Engineer: The target is a STAS/SEC14 domain-containing protein from a Flavobacteriales bacterium.

Target sequence: MTIDIIHDDPDVTIDVHPAQRLVRLTWKRSVAGPEYRALLLRLLDVVKDLDLKLWLSDGRKAGPILYTDQVWTMQEYTPLVLAAGLERIAIVNSKDGLNLLAVDRMVNATPEGAPYDIGFFEDPAIAQLWLMDPSRSKVDIGVPPGPEEAER

Starting minibinder: MVDRGDLSEEELEEKFSEAFPNAAEILRKNGQLREQVEQLFDSADAIDDEELRRDMAEQLRAILRAR

In silico complex, binder last:
């Protein structure tokens, strides 16, 4: 099956792996304001149009996110995500600490009982393995889990 | 400029961990949390974009207000 590049510019790439029902969002730098919001809305359109179940957000090169964009994400965008039919979301952590704070805030605002699981990863290949095998815990695939699970 | 006030490293680390538990765990893995939190304040001050810099400074100040 093919990988289809839906969007590619200096700031982000969106590609789809239809056979795996996966959308991948790769951040390359900070995106703000109308562009940030339009990008995320377009991602959800792709998810719904193609009936995708898995979302990989590769944030390794993501930068800071404006507070107003974080508020919009929590108040306006997250309800749309909850309704989109996703089963798992994998977040590959940014090296930018300000991005980590933003993502943590937005993820913690997700209501209990969301229909999808969220995982945090350092390596996008490991994140994708977790997305593909829902019977595995993050520990079972031989990859250090998020920071709290890797403290041994 | 982001004012940390007179919080000790332990107080700042505790407030940070309460407010951002996932981020705190990630930063702890990448080094001592205290050093990473200091780097966050420095990074916010170094942002070239004026709107983004002010926004990040306000977010960091919110942590300090929870003391």
């Amino acid at each position: 099956m093919t990988i289809d590049i839906i969007h590619d510019d200096p700031d982000v790439t969106i590609d789809v792996h239809p056979a795996q029902r996966l959308v991948r969002l790769t951040w390359k730098r900070s995106v703000a304001g109308p562009e940030y919001r339009a990008l995320l809305l377009r991602l959800l359109d792709v998810v719904k149009d193609l009936d995708l179940k898995l979302w990989l957000s590769d944030g390794r090169k993501a930068g800071p996110i404006l507070y107003t964009d974080q508020v919009w994400t929590m108040q306006e965008y997250t309800p749309l995500v909850l309704a989109a039919g996703l089963e798992r979301i994998a977040i590959v952590n940014s090296k930018d600490g300000l991005n980590l704070l933003a993502v943590d805030r937005m993820v913690n605002a997700t209501p209990e009982g969301a229909p999808y699981d969220i995982g945090f990863f350092e390596d996008p290949a490991i994140a994708q393995l977790w997305l593909m095998d829902p019977s595995r815990s993050k520990v079972d695939i031989g990859v250090p889990p998020g920071p709290e699970e890797a403290e041994r | 400029m982001v004012d940390r006030g007179d919080l000790s490293e332990e107080e700042l680390e505790e407030k940070f961990s309460e407010a951002f538990p996932n981020a705190a765990e990630i930063l702890r893995k990448n080094g001592q949390l205290r050093e990473q939190v200091e780097q966050l304040f420095d990074s916010a001050d170094a942002i070239d974009d004026e709107e983004l810099r002010r926004d990040m400074a306000e977010q960091l100040r919110a942590i300090l207000r929870a003391r």

Analyst: Every structure and effect on binding here is a computed estimate, not a measurement.

Engineer: Round 1 makes N22I+N30Q+R34A+Q59L in the binder. N22 touches the target's D104 and F120, and Q59 touches its Y67 and hydrogen-bonds to Q70 and R105. N30 and R34 have no lasting contacts. Does this weaken the interaction?

Analyst: No, the predicted interaction tightens, and this becomes the baseline. The pose shifts. I22 keeps a backbone hydrogen bond to target D104 and adds V107, Q30 hydrogen-bonds to target E122, and L59 trades its polar bonds for contact with target L101. Extra nonpolar burial may help, though no mutation is isolated.

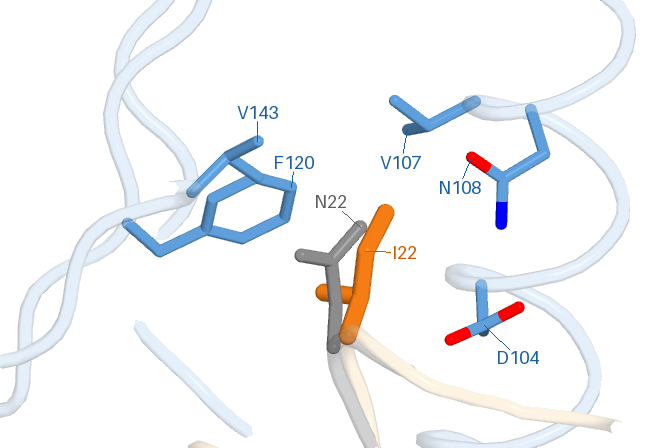
N22I near target D104, V107 and F120, with the old side chain gray, the new one orange and target residues blue. Throughout, dashed lines are the polar contacts of just the one model drawn; the discussion ignores those that don't recur across predictions.

Engineer: Round 2 is F16Y+E51F+L52F+D55Q. F16 rests on target L101, E51 on L66, and L52 on P64 and L98. D55 touches target L66 and Y67 and bonds to Y67's backbone. Is binding impaired?

Analyst: Yes, predicted binding is badly impaired, with no reliable placement of the binder. Three larger side chains in helix 4 may crowd the target's loop around L66.

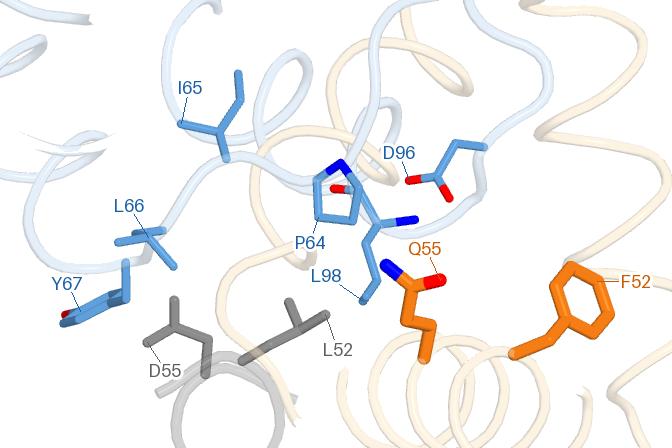
D55Q and L52F overlaid on the earlier pose, near target P64, L66 and Y67.

Engineer: Round 3 is E58Q alone, at a helix 4 position with no steady target contact. Should I prioritize it?

Analyst: No, predicted binding falls sharply and the docking becomes uncertain. The mutation removes a negative charge, but the contacts don't explain the loss.

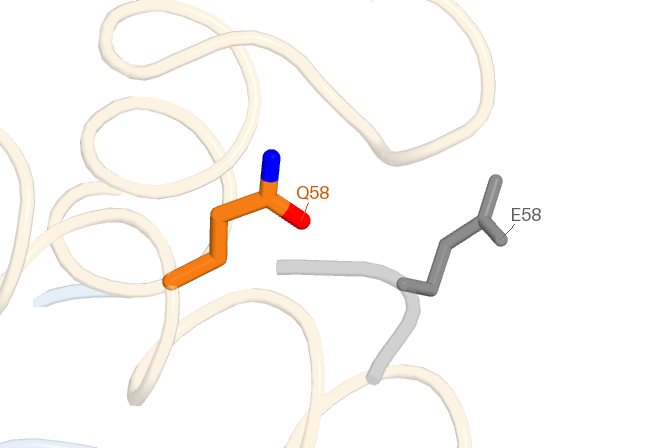
E58Q overlaid on the earlier pose, with no target residue close enough to draw.

Engineer: Round 4 is D55S, changing the aspartate beside target L66 and Y67. Does it undermine what the baseline does well?

Analyst: No, it builds on it in the predictions, and D55S is carried forward. Serine keeps both contacts and the hydrogen bond to Y67's backbone. Binder L52 moves from target L98 to L66, and binder E58 reaches Y67, while binder K29 loses a contact with target I141. A small, uncharged side chain probably lets helix 4 settle against the loop.

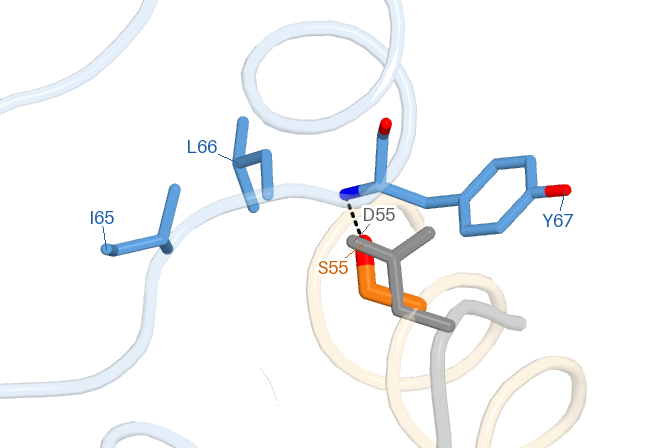
D55S beside target I65, L66 and Y67.

Engineer: Round 5 is V2I+Q39N+S55D+L59Q. V2 and Q39 make no regular contact, S55 holds target L66 and Y67, and L59 meets target L101. Is binding better, or not?

Analyst: Not. It's predicted to be far worse. D55 touches Y67 but loses L66 and the backbone bond. Q59 still meets L101 and bonds to target R105, evidently without compensating. Restoring aspartate reverses the previous gain, so it is a likely contributor.

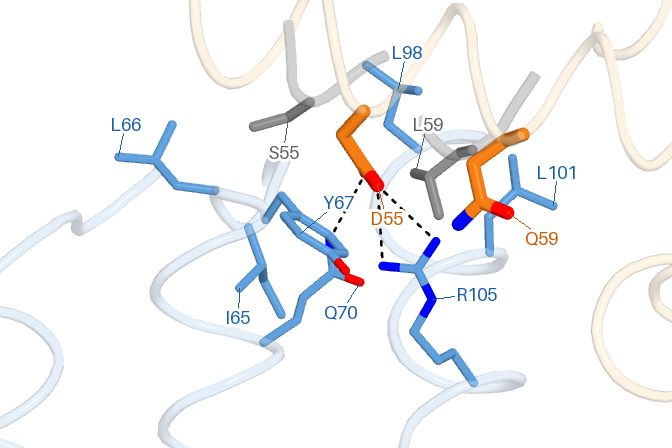
S55D and L59Q near target L66, Y67, L101 and R105.

Engineer: Round 6 is F20V+I26V+E58I+L59F. On the target, F20 contacts L101 and D104, I26 contacts N93 and L100, E58 contacts Y67, and L59 contacts L101. Does this variant show enhanced affinity?

Analyst: No, predicted affinity is greatly diminished, and no dependable pose emerges. The two valines may leave gaps over the target's leucines, and the charge at 58 is gone too.

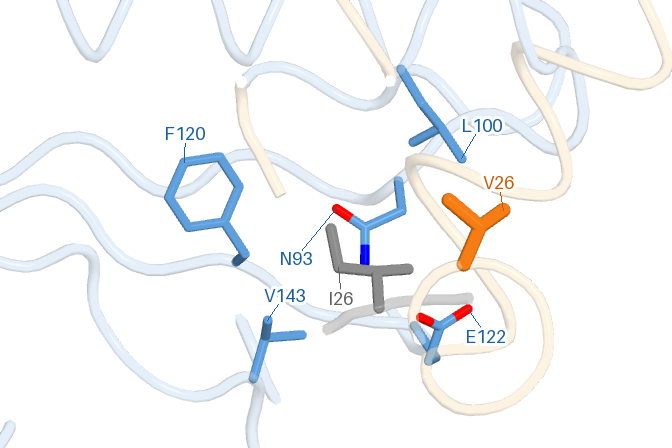
I26V overlaid on the earlier pose, near target N93, L100 and F120.

Engineer: Round 7 is F20Y+I22R+A23I+L59V. F20 and L59 flank target L101, and I22 covers target V107 and F120. A23 lies against target L100 and L101, its backbone bonded to D104. Does the interaction weaken?

Analyst: Yes, it weakens greatly in the model, leaving the binding mode unresolved. Isoleucine may not fit where alanine sits so close, and arginine brings charge to a nonpolar patch.

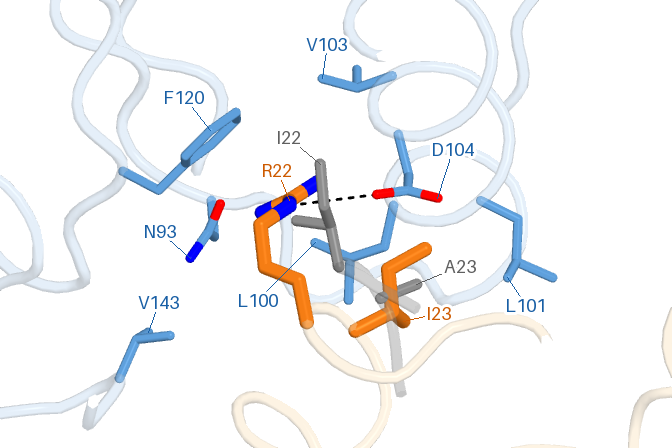
I22R and A23I near target L100, L101, D104 and F120.

Engineer: Round 8 is I22R+I26S+L27I+E51I. I22 touches target D104, V107 and F120, I26 and L27 share target L100, and E51 meets target L66. Does this impair binding?

Analyst: Yes, severely, according to the prediction, which finds no convincing arrangement. Arginine and serine plausibly strip helix 2 of much of its hydrophobic face.

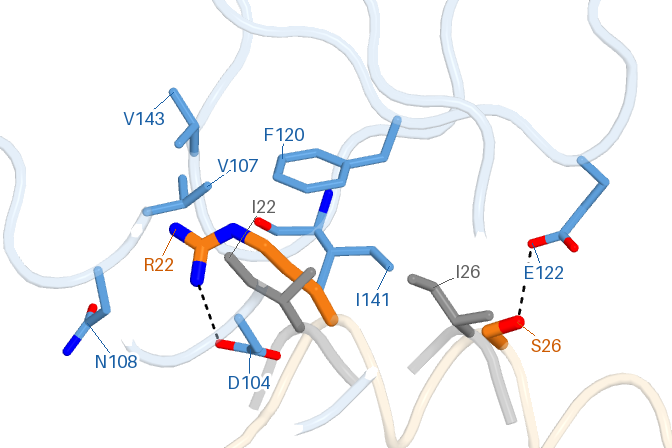
I22R and I26S near target D104, V107 and F120.

Engineer: Round 9 is L52E, replacing the leucine against target P64 and L66. Is it one to prioritize?

Analyst: No, computed binding drops steeply. E52 leaves P64 and hydrogen-bonds to the backbone of target Y67 and T68, while binder S55 loses its own backbone bond and its L66 contact. The carboxylate seems to seek polar partners at the expense of the existing fit, so new hydrogen bonds need not mean a gain.

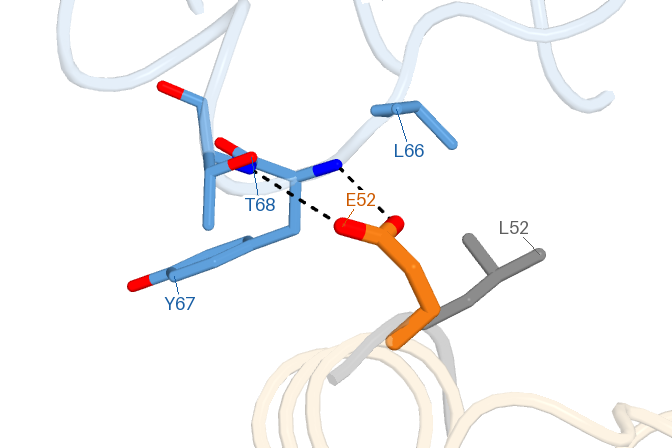
L52E near target L66, Y67 and T68, with the old binder overlaid on the new pose.

Engineer: Round 10 is I22N+M56Q+L59Q+L64V. I22 covers target V107 and F120, M56 touches target L98, and L59 touches target L101. Binder L64 has no persistent contact. Does this undermine the baseline?

Analyst: Yes, heavily in the predictions, with no trustworthy pose. Three nonpolar contacts become amides, which are probably costly to bury against these greasy surfaces.

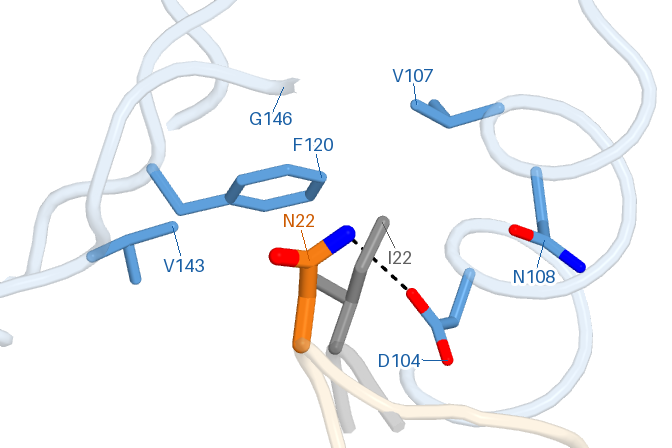
I22N near target D104, V107 and F120.

Engineer: Round 11 is E25D+Q36N+L59Y+I63V. E25 has no steady partner, Q36 touches target G97, and L59 leans on target L101, which I63 only grazes. Better, or not?

Analyst: Not. Predicted binding is much worse, and the binder's position is uncertain. Tyrosine may be too bulky beside L101, though three shortened side chains could also contribute.

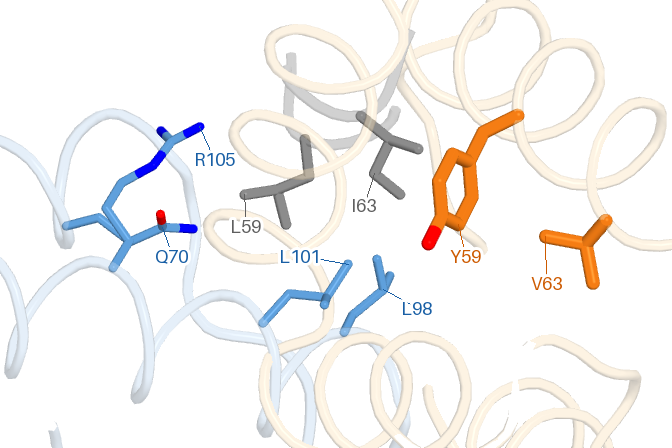
L59Y and I63V overlaid on the earlier pose, near target Q70, L101 and R105.

Engineer: Round 12 is L27K, in helix 2, where leucine meets target L100. Is affinity enhanced?

Analyst: No, expected affinity is far lower, without a credible docked structure. This single mutation suggests that charge is poorly tolerated here, whether against L100 or within the binder's own fold.

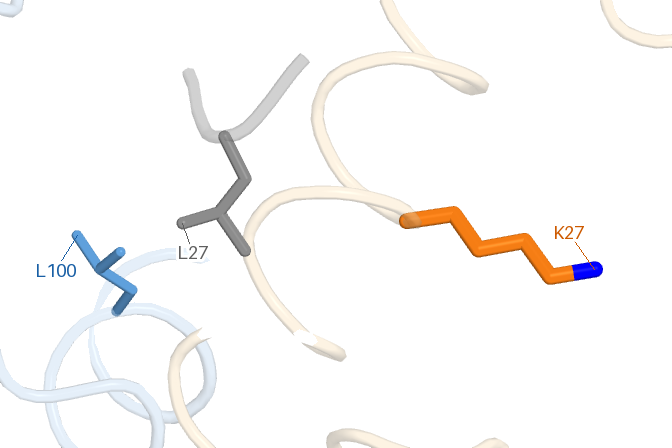
L27K overlaid on the earlier pose, beside target L100.

Engineer: Round 13 is F20N+I22R+E25D+E58K. F20 covers target L101, I22 reaches target V107 and F120, E58 touches target Y67, and E25 has no stable contact. Does this weaken the interaction?

Analyst: Yes, the modelled interaction is much weaker and has no settled geometry. Losing two hydrophobic side chains while reversing the charge at 58 offers several possible causes.

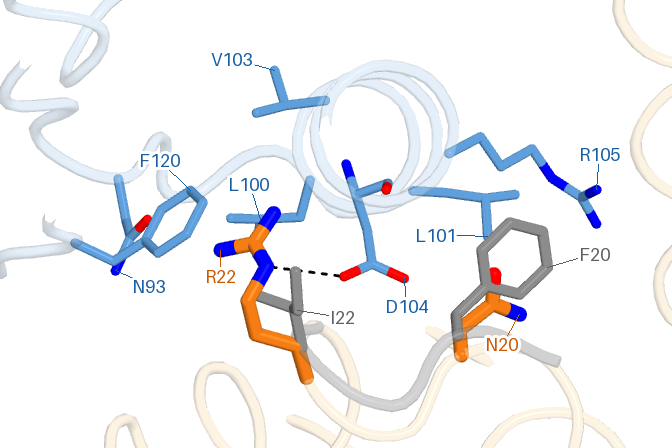
I22R and F20N near target L101, D104 and F120.

Engineer: Round 14 is A19S+P21I+E58D+L59F. A19 and P21 brush target D104, and P21 also brushes N108. E58 meets target Y67 and L59 meets L101. Is binding impaired?

Analyst: Yes, predicted binding suffers greatly, and no pose is well supported. Aspartate keeps the charge but shortens the reach, phenylalanine adds bulk, and losing proline may disturb the start of helix 2.

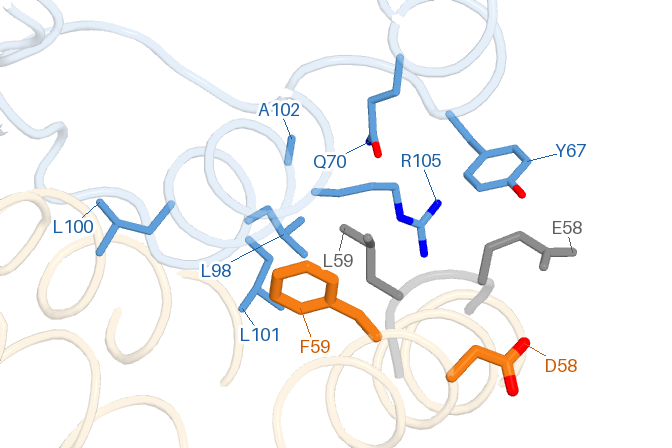
L59F and E58D overlaid on the earlier pose, near target Y67, L101 and R105.

Engineer: Round 15 is F20Y+P21N+L52V+L59F. F20 and L59 contact target L101, P21 skims target D104 and N108, and L52 contacts target P64 and L66. Should I prioritize this one?

Analyst: No, predicted binding falls a long way, and the complex is poorly defined. The substitutions at 20, 52 and 59 stay largely hydrophobic, so shape may matter as well as chemistry.

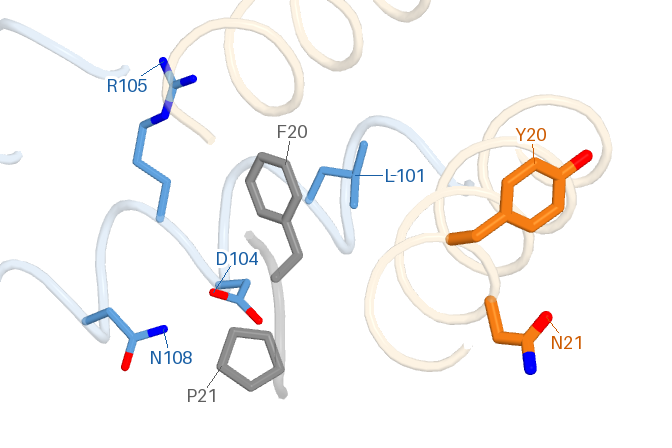
F20Y and P21N overlaid on the earlier pose, near target L101, D104 and N108.

Engineer: Round 16 is I63E, at a helix 4 residue that only just reaches target L101. Does it undermine the baseline?

Analyst: Yes, substantially in the model, which cannot place the binder with confidence. So slight a contact hardly explains that. Perhaps isoleucine supports the binder's core, where a charge would be disruptive.

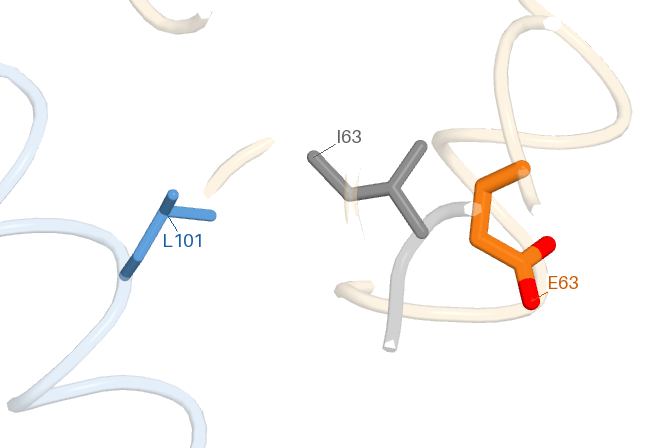
I63E beside target L101.

Engineer: Round 17 is P21V+L27R+L52R+I63M. L27 touches target L100, and L52 touches target P64 and L66. P21 and I63 lightly contact target D104 and L101, respectively. Is binding better, or not?

Analyst: Not. It's computed to be far worse, with no clear docking. Both arginines occupy positions where a lone charged substitution already fares badly, making them likely contributors.

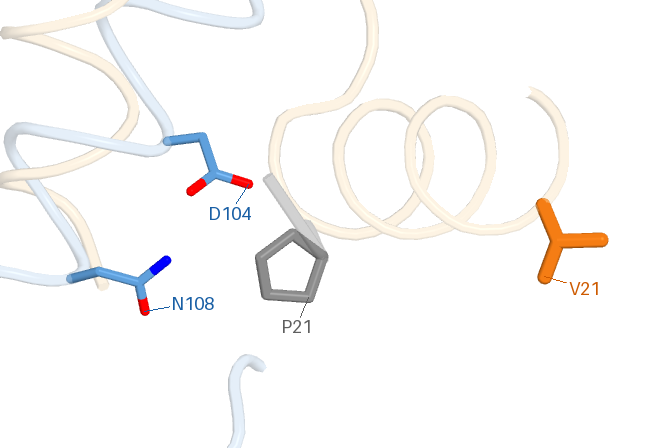
P21V overlaid on the earlier pose, near target D104 and N108.

Engineer: Round 18 is P21V+I22V+K29P+S55R. P21 and I22 sit by target D104, K29 has no steady contact, and S55 bonds to target Y67's backbone. Does affinity exceed the baseline's?

Analyst: No, predicted affinity is greatly reduced and the pose is unreliable. Proline at 29 could break helix 2, and arginine may overfill the space that suits serine.

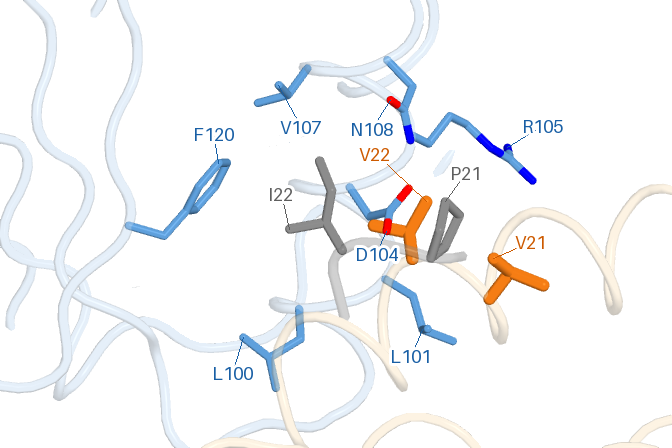
I22V and P21V overlaid on the earlier pose, near target D104, V107 and F120.

Engineer: Round 19 is L40V+S43K+L52M+M56A. L40 and M56 both touch target L98, L52 touches target P64 and L66, and S43 has no lasting partner. Does this weaken the interaction?

Analyst: No, the predicted interaction tightens greatly, and this becomes the baseline. V40 and A56 keep L98, V40 adds target G97, and M52 adds target I65. K43 just brushes the target from K95 to L98. Elsewhere, binder E58 forms a salt bridge with target R105, binder L59 reaches A102, and binder I26 reaches F120. Smaller residues around L98 may allow a closer approach while flexible methionine follows the loop, but the credit belongs to the set.

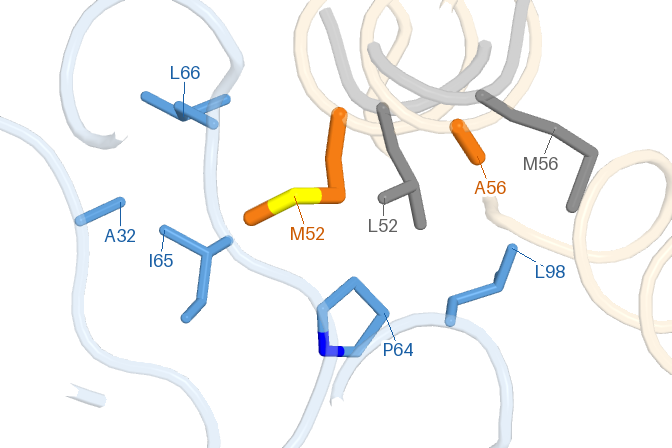
L52M and M56A near target P64, I65, L66 and L98.

Engineer: Which design is best overall?

Analyst: The round 19 design, which carries the mutations from rounds 1, 4 and 19. It is predicted to bind far better than the start, with a confidently modelled interface.

Final sequence: MVDRGDLSEEELEEKFSEAFPIAAEILRKQGQLAEQVEQVFDKADAIDDEEMRRSAAELLRAILRAR

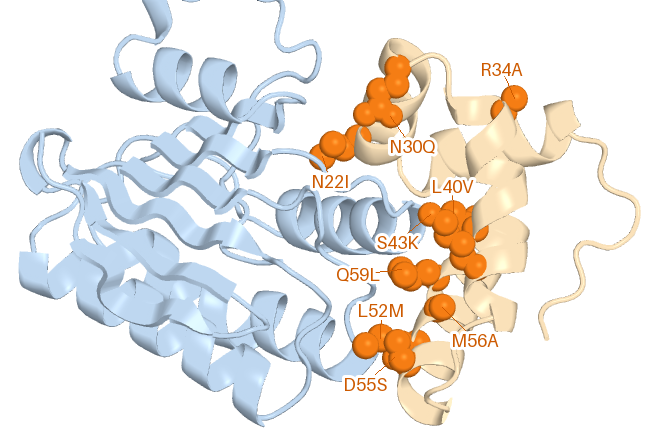
The final complex, with the target pale blue, the binder pale orange and side chains that differ from the start as orange spheres.

Engineer: What does this target want from a binder?

Analyst: The predictions favor nonpolar cover for the target's L98, L100 and L101. Binder F16, F20, A23 and L59 surround L101, I26 and L27 meet L100, and the smaller V40 and A56 accommodate L98. Binder I22 extends that cover to target V107 and F120. Against the target's P64 to Y67 loop, they favor a flexible hydrophobe at binder position 52 and a small serine at 55.

The favored design also has specific polar links: the backbone of binder residues 22 and 23 to target D104, binder Q30 to target E122, and binder E58 to target R105.

The predictions argue against K27, E52, Q58 and E63 in the binder, each tested alone. Aromatics at 59, arginine at 22 and replacements for F20 or P21 appear only in poorly faring combinations, so those warnings are less certain.